Student: How does a binder grip a site that mixes exposed aromatic rings, loop backbone and charged side chains? The target is the DNA mismatch endonuclease of very short patch repair from Erythrobacter sp. EC-HK427.

Its sequence is: MSGIRDRDTAPEMLIRSGLHRMGFRYRLHDKKLPGRPDLVFPSRRAAIEVRGCFWHGHDCNLFRWPGTRPEFWRRKISTNIARDARNRNALLNAGWRLAEVWECQLKGRERQALEPVLQQLREFLEGDARHLVLGKDRTVDSHI

The starting minibinder, of 63 residues, is: MDREEFEALKEQSIEIIERAKSPRTKEILKELLIRFLEAYGDDDKAKSIFEEMQHIYIEDQEQ

The predicted pose of the binder on its target:
């Protein structure tokens, strides 16, 4: 589980440095929390996940089903999706607030400008919203 | 990563090299495949290289 995107990425790094410049401080990949979220803000009881679109099967321009071994890929991606849902629910049920940022928000032809993305995350951190998704929300239109 | 997963990533990587439209894309993917194979035993690195290959392939298919 931790081997997929467990290291810093260009999108994750852009978010980390941007929020740090805005004055936010955070812990990285807290092992005590469900899913070891990328950024953890204990004083705000909030976490931010930057999700890779391929490994998590996101309905966007950065994911296409591999043509080889269809049963393997279906099982692999479905398992990741189910684990994402379990970890999200565990965090929310434990009283944490969660923002999920899909990689395609900052990478590829459908990427957004960094400043609007950071501003939405700032508003999430400074506000009281329980759940924020930046990118197409899979719970509504994630089926293909 | 177990052997089945590594072989699945390898097979997909070879497939996209064969299907890439651009000769330059094929060259880049072949170089990345070598790096992917060298990363055996370092799961994070291997998966990162594989993901990059998929993104490059998708961009190639959309040109």
């Amino acid at each position: 589980m931790s081997g997929i995107r467990d290291r810093d990425t260009a999108p994750e790094m852009l978010i980390r440095s941007g929020l740090h410049r805005m004055g936010f401080r955070y812990r990285l990949h807290d092992k005590k929390l469900p899913g070891r979220p990328d950024l953890v803000f204990p004083s705000r009881r909030a976490a931010i996940e930057v999700r890779g679109c391929f490994w998590h099967g996101h309905d966007c321009n950065l994911f296409r089903w591999p043509g080889t071994r269809p049963e393997f890929w279906r099982r692999k991606i479905s398992t990741n999706i189910a684990r994402d849902a379990r970890n999200r629910n565990a965090l929310l049920n434990a009283g944490w607030r969660l923002a999920e940022v899909w990689e395609c928000q900052l990478k590829g032809r459908e990427r957004q400008a960094l400043e609007p993305v950071l501003q939405q995350l700032r508003e999430f951190l400074e506000g009281d919203a329980r759940h924020l998704v930046l990118g197409k929300d899979r719970t509504v239109d994630s089926h293909i | 990563m177990d052997r089945e997963e590594f072989e699945a990533l390898k097979e997909q990587s070879i497939e996209i090299i064969e299907r890439a439209k651009s000769p330059r894309t094929k060259e880049i993917l072949k170089e990345l495949l070598i790096r992917f194979l060298e990363a055996y035993g370092d799961d994070d690195k291997a998966k990162s290289i594989f993901e990059e290959m998929q993104h490059i392939y998708i961009e190639d298919q959309e040109q």

Tutor: It has to cover the rings while offering partners to any polar groups it buries. This binder uses its first and third helices. Every structure and outcome here comes from computation, not measurement.

Student: Do E4K and I58V make the binder less effective?

Tutor: Yes, predicted binding weakens, so the starting design stays. The binder's Ile58 rests against the target's Leu62, Phe63 and Arg64, while the shorter valine reaches only the arginine. Lysine at position 4 gives up contact with target Phe72. Either loss could matter.

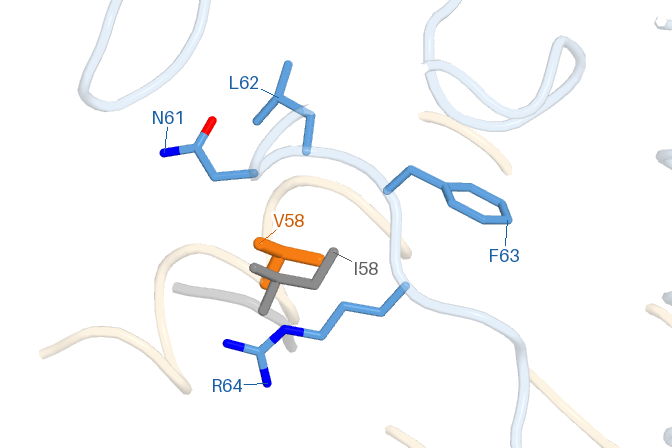
I58V beside target Asn61, Leu62, Phe63 and Arg64, with the old side chain gray, the new one orange and target residues blue. These views use one predicted model apiece and draw its polar contacts as dashes; the text follows the consensus of the predictions, so the two can differ.

Student: With E4Q, E5P and E51R, would binding suffer?

Tutor: Yes, severely in the prediction. No reliable pose emerges, so contacts cannot explain it. Proline may disturb the first helix, and it removes binder Glu5's salt bridge to target Lys76.

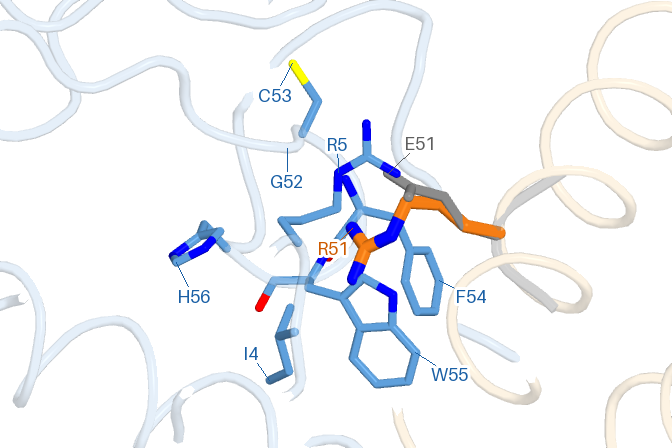
E51R, laid onto the earlier design's pose, near target Gly52, Cys53, Phe54 and Trp55.

Student: Could E7D, L9Y and S48A boost affinity?

Tutor: No, predicted affinity stays level, and they are dropped. The binder's Tyr9 keeps leucine's contacts with target Trp55 and Trp73 and adds that chain's Phe72 and Lys76, so more contact need not mean a better design. Binder positions 7 and 48 hardly engage the target.

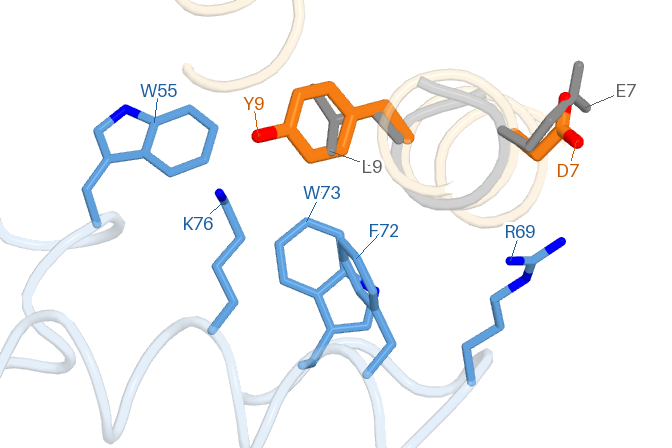
L9Y and E7D with target Trp55, Arg69, Phe72, Trp73 and Lys76.

Student: Are L9N and E15I harmful or helpful?

Tutor: Harmful, as modelled. The binder's Asn9 keeps target Trp55 but loses Trp73, while position 15 touches target Thr68 as before. A small polar amide probably suits those rings less than leucine does, though this mutant doesn't isolate it.

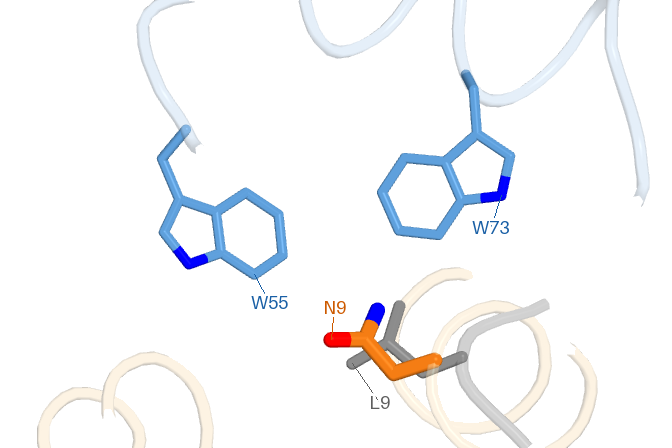
L9N next to target Trp55 and Trp73.

Student: Is the combination of E7L, Q12E and H55Y favourable?

Tutor: Yes, it is predicted to bind better and becomes the best design so far. The binder's Glu12 keeps glutamine's hydrogen bonds to the target's Gly67 and Thr68 and adds a salt bridge to its Arg64. Binder Tyr55 trades histidine's hydrogen bond to target Lys107 for bonds to the backbone of target Cys53 and Phe54. Position 7 still only grazes the target. The credit cannot be divided from this mutant alone.

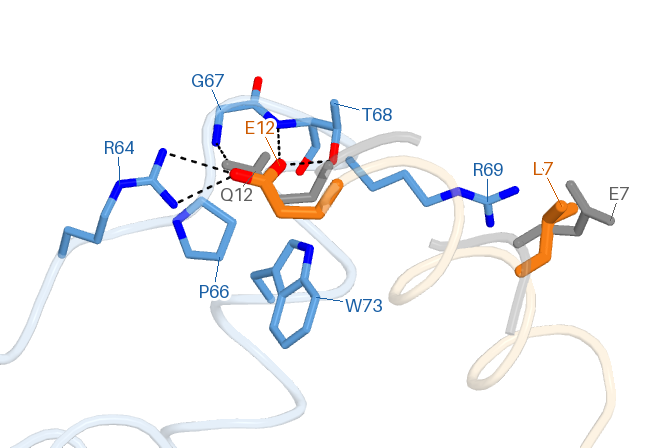
Q12E and E7L with target Arg64, Pro66, Gly67, Thr68 and Arg69.

Student: Do A8E, I16F and E51H make this new design less effective?

Tutor: Yes, far less by prediction, with no trustworthy pose to inspect. The binder's Ala8 lies against target Phe72, where a larger, charged side chain may not fit, but that is conjecture.

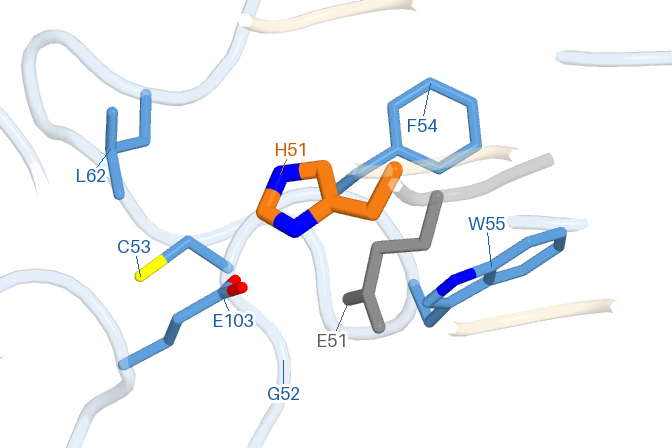
E51H near target Gly52, Phe54, Trp55 and Glu103.

Student: With L9I and E51Q, would binding suffer?

Tutor: No, predicted binding improves, and both join the best design so far. The binder's Glu51 sits near target Glu103, a like charge. Neutral glutamine hydrogen-bonds to that glutamate and to the backbone of target Phe54 and Trp55, since an amide can donate bonds that a carboxylate cannot. Binder Ile9 touches the same tryptophans as leucine, so E51Q is the likelier cause, though it isn't isolated.

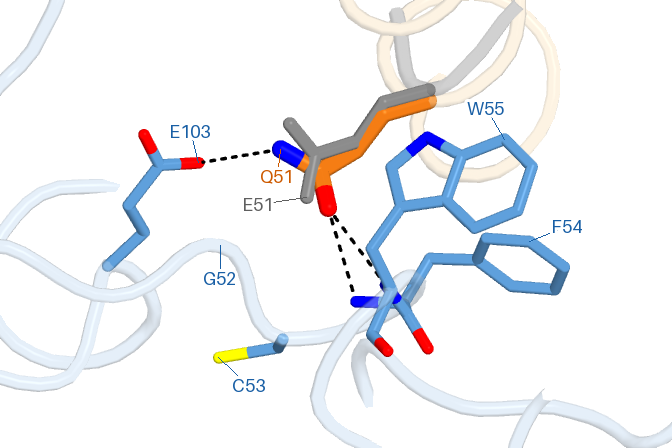
E51Q with target Gly52, Cys53, Phe54, Trp55 and Glu103.

Student: Could L7M, F50V and Y57H strengthen binding?

Tutor: No, expected binding falls sharply, and the binder has no dependable placement. Its Phe50 normally nestles among the target's Phe54, Trp55 and Trp73. Valine would plausibly leave a hollow there, although the other mutations may contribute.

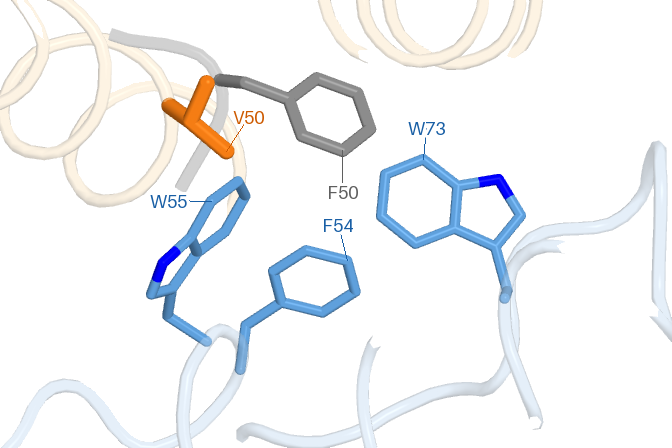
F50V among target Phe54, Trp55 and Trp73.

Student: Do E12Y and Y57D harm or help the complex?

Tutor: They harm it in the prediction, and the binder shifts. Its Tyr12 finds the target's Phe54 and the backbone of Arg64, but loses glutamate's salt bridge and the bonds to target Gly67 and Thr68. Binder Asp57 pairs with target Arg64 where tyrosine leaned on it, apparently without making up the difference.

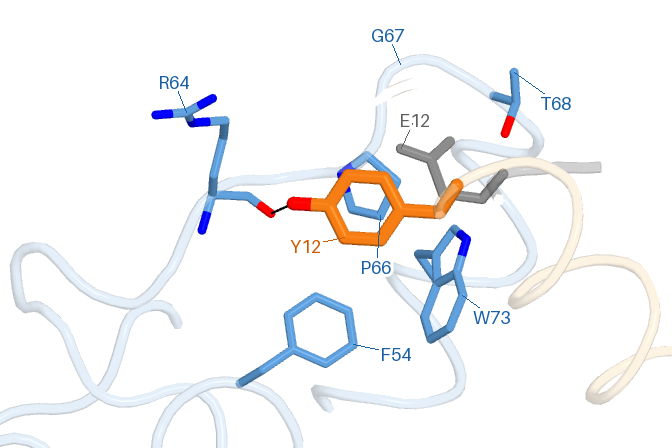
E12Y with target Phe54, Arg64, Pro66, Gly67 and Thr68.

Student: Are E4I, E5I and E15Y favourable?

Tutor: They are neutral as computed, and aren't kept. Both isoleucines touch target Phe72, as the glutamates do, and binder Tyr15 extends from target Thr68 to Gly67. The salt bridge to target Lys76 disappears, so it seems either dispensable or compensated.

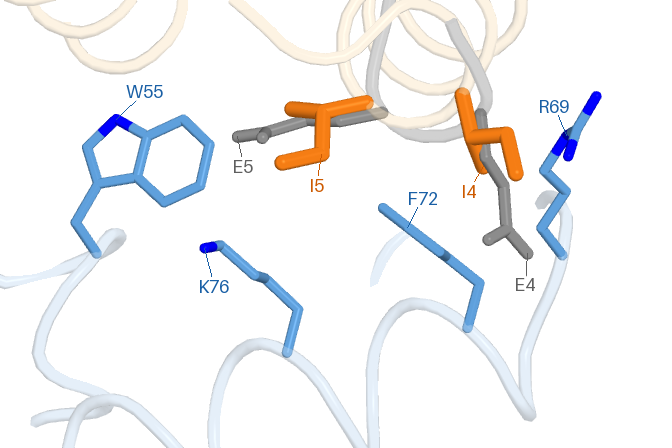
E5I and E4I near target Trp55, Arg69, Phe72 and Lys76.

Student: Do I9L and E12W make the binder less effective?

Tutor: Yes, much less, as modelled. The binder's Leu9 touches the same rings as isoleucine. Its Trp12 lies along the target's Pro66, Gly67 and Thr68 without glutamate's hydrogen bonds or salt bridge. Covering that loop without satisfying it is probably costly.

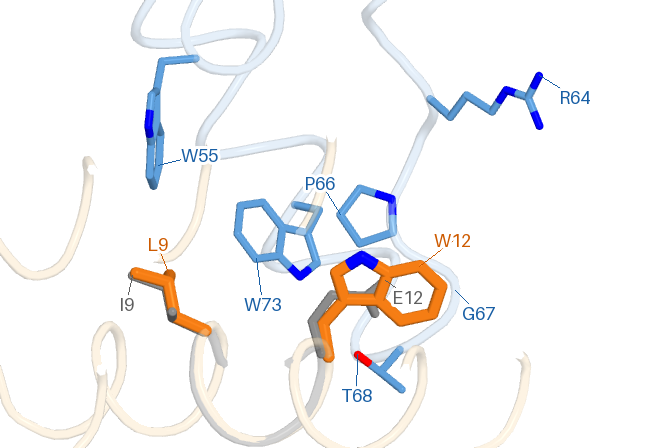
E12W and I9L with target Trp55, Arg64, Pro66, Gly67, Thr68 and Trp73.

Student: Would binding suffer with E5D, E11D and Q54A?

Tutor: No, it is predicted to hold steady, so the best design so far stands. The shorter acids retain their salt bridges to target Lys76 and Arg69, and binder Ala54 still touches target Phe54. Length seems to matter little here.

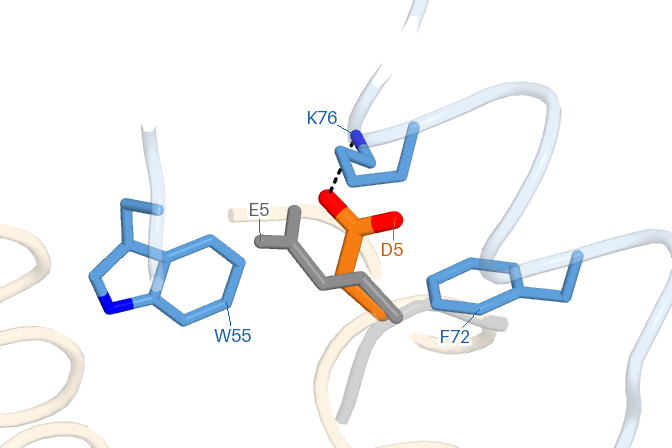
E5D beside target Trp55, Phe72 and Lys76.

Student: Could F50L, I58Y and E62Q raise affinity?

Tutor: No, computed affinity drops. The binder's Leu50 keeps its aromatic neighbours, but its Tyr58 loses the target's Phe63 and Arg64 while gaining Asn61. Binder Gln62 has a hydrogen bond to target Arg109 in place of a salt bridge, and binder Gln51 loses its bonds to the target backbone. The blame may be shared.

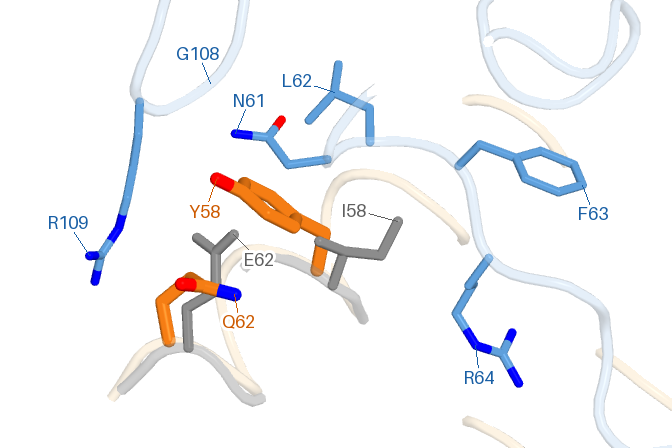
I58Y and E62Q with target Asn61, Leu62, Phe63, Arg64 and Arg109.

Student: Is the mutant with E12Y, I16Y and K47Y helped or harmed?

Tutor: Harmed, according to the prediction. The binder's Tyr12 again gives up the bonds to target Gly67 and Thr68, and the pose again moves. Its Tyr16 finds no lasting contact. Its Tyr47 removes a like charge near target Lys76, but a backbone hydrogen bond to target Trp55 goes too.

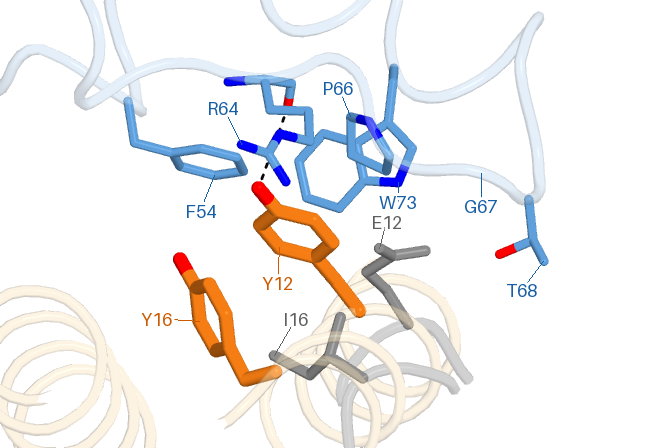
E12Y and I16Y near target Phe54, Arg64, Pro66, Gly67 and Thr68.

Student: Are E12I and Q51Y favourable mutations?

Tutor: No, they are predicted to be strongly unfavourable. The binder's Ile12 touches target Pro66 and Trp73 but has no polar group for the loop. Its Tyr51 keeps glutamine's packing and none of the hydrogen bonds. Packing alone appears to be a poor substitute.

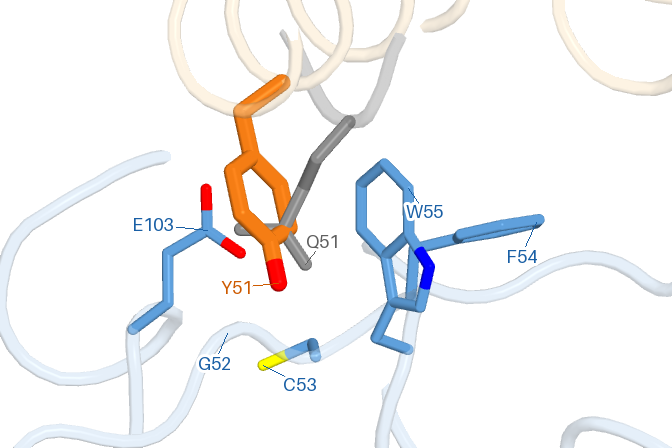
Q51Y with target Gly52, Cys53, Phe54, Trp55 and Glu103.

Student: Do L7V, E12Q and Q54H make the binder less effective?

Tutor: No, it is about equally effective as modelled, and they aren't adopted. The binder's Gln12 loses the salt bridge but keeps the loop hydrogen bonds, suggesting that these matter more than charge. However, its His54 adds contact with target Arg64 and a bond to the backbone of target Leu62, which could mask a loss. Position 7 stays peripheral.

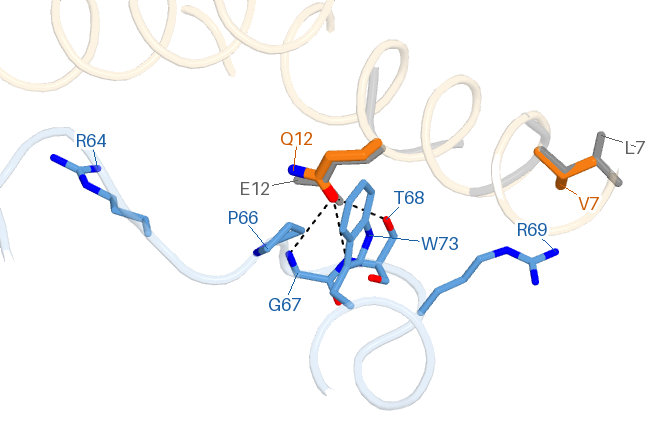
E12Q and L7V with target Arg64, Pro66, Gly67, Thr68 and Arg69.

Student: Which design is best overall?

Tutor: The one carrying E7L, L9I, Q12E, E51Q and H55Y. It is predicted to bind far better than the start, with a confidently modelled interface.

Its sequence is: MDREEFLAIKEESIEIIERAKSPRTKEILKELLIRFLEAYGDDDKAKSIFQEMQYIYIEDQEQ

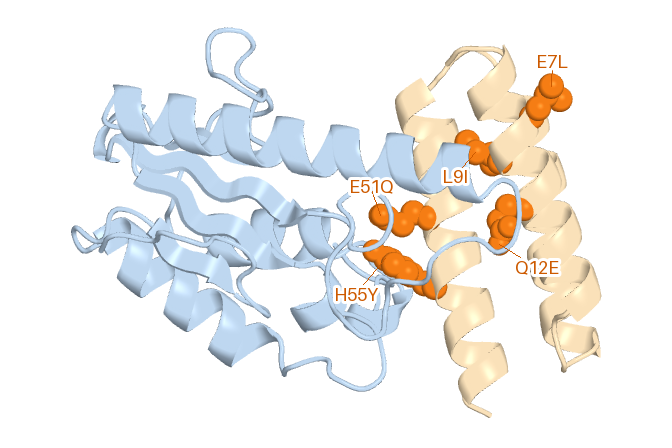
The whole final complex, with the target pale blue, the binder pale orange and side chains that differ from the start as orange spheres.

Student: What does this target want from a binder?

Tutor: The predictions favour a hydrophobic centre flanked by well-placed hydrogen bonds. The binder's Ile9 and Phe50 cover the target's Trp55 and Trp73, with little Ala8 alongside on the binder, while its Ile58 fits against target Leu62, Phe63 and Arg64. Binder position 12 does best with glutamate or glutamine, bonding to target Gly67 and Thr68. A neutral amide at binder position 51 and tyrosine at 55 reach both the target's backbone and its Glu103.

Binder positions 7, 11, 15 and 54 appear more forgiving. The predictions argue against aromatic or aliphatic residues at 12, rings or arginine at 51, a small polar residue at 9, smaller side chains at 50, valine or tyrosine at 58, and proline in the first helix. Each of those warnings is an inference, because the mutations always come in groups.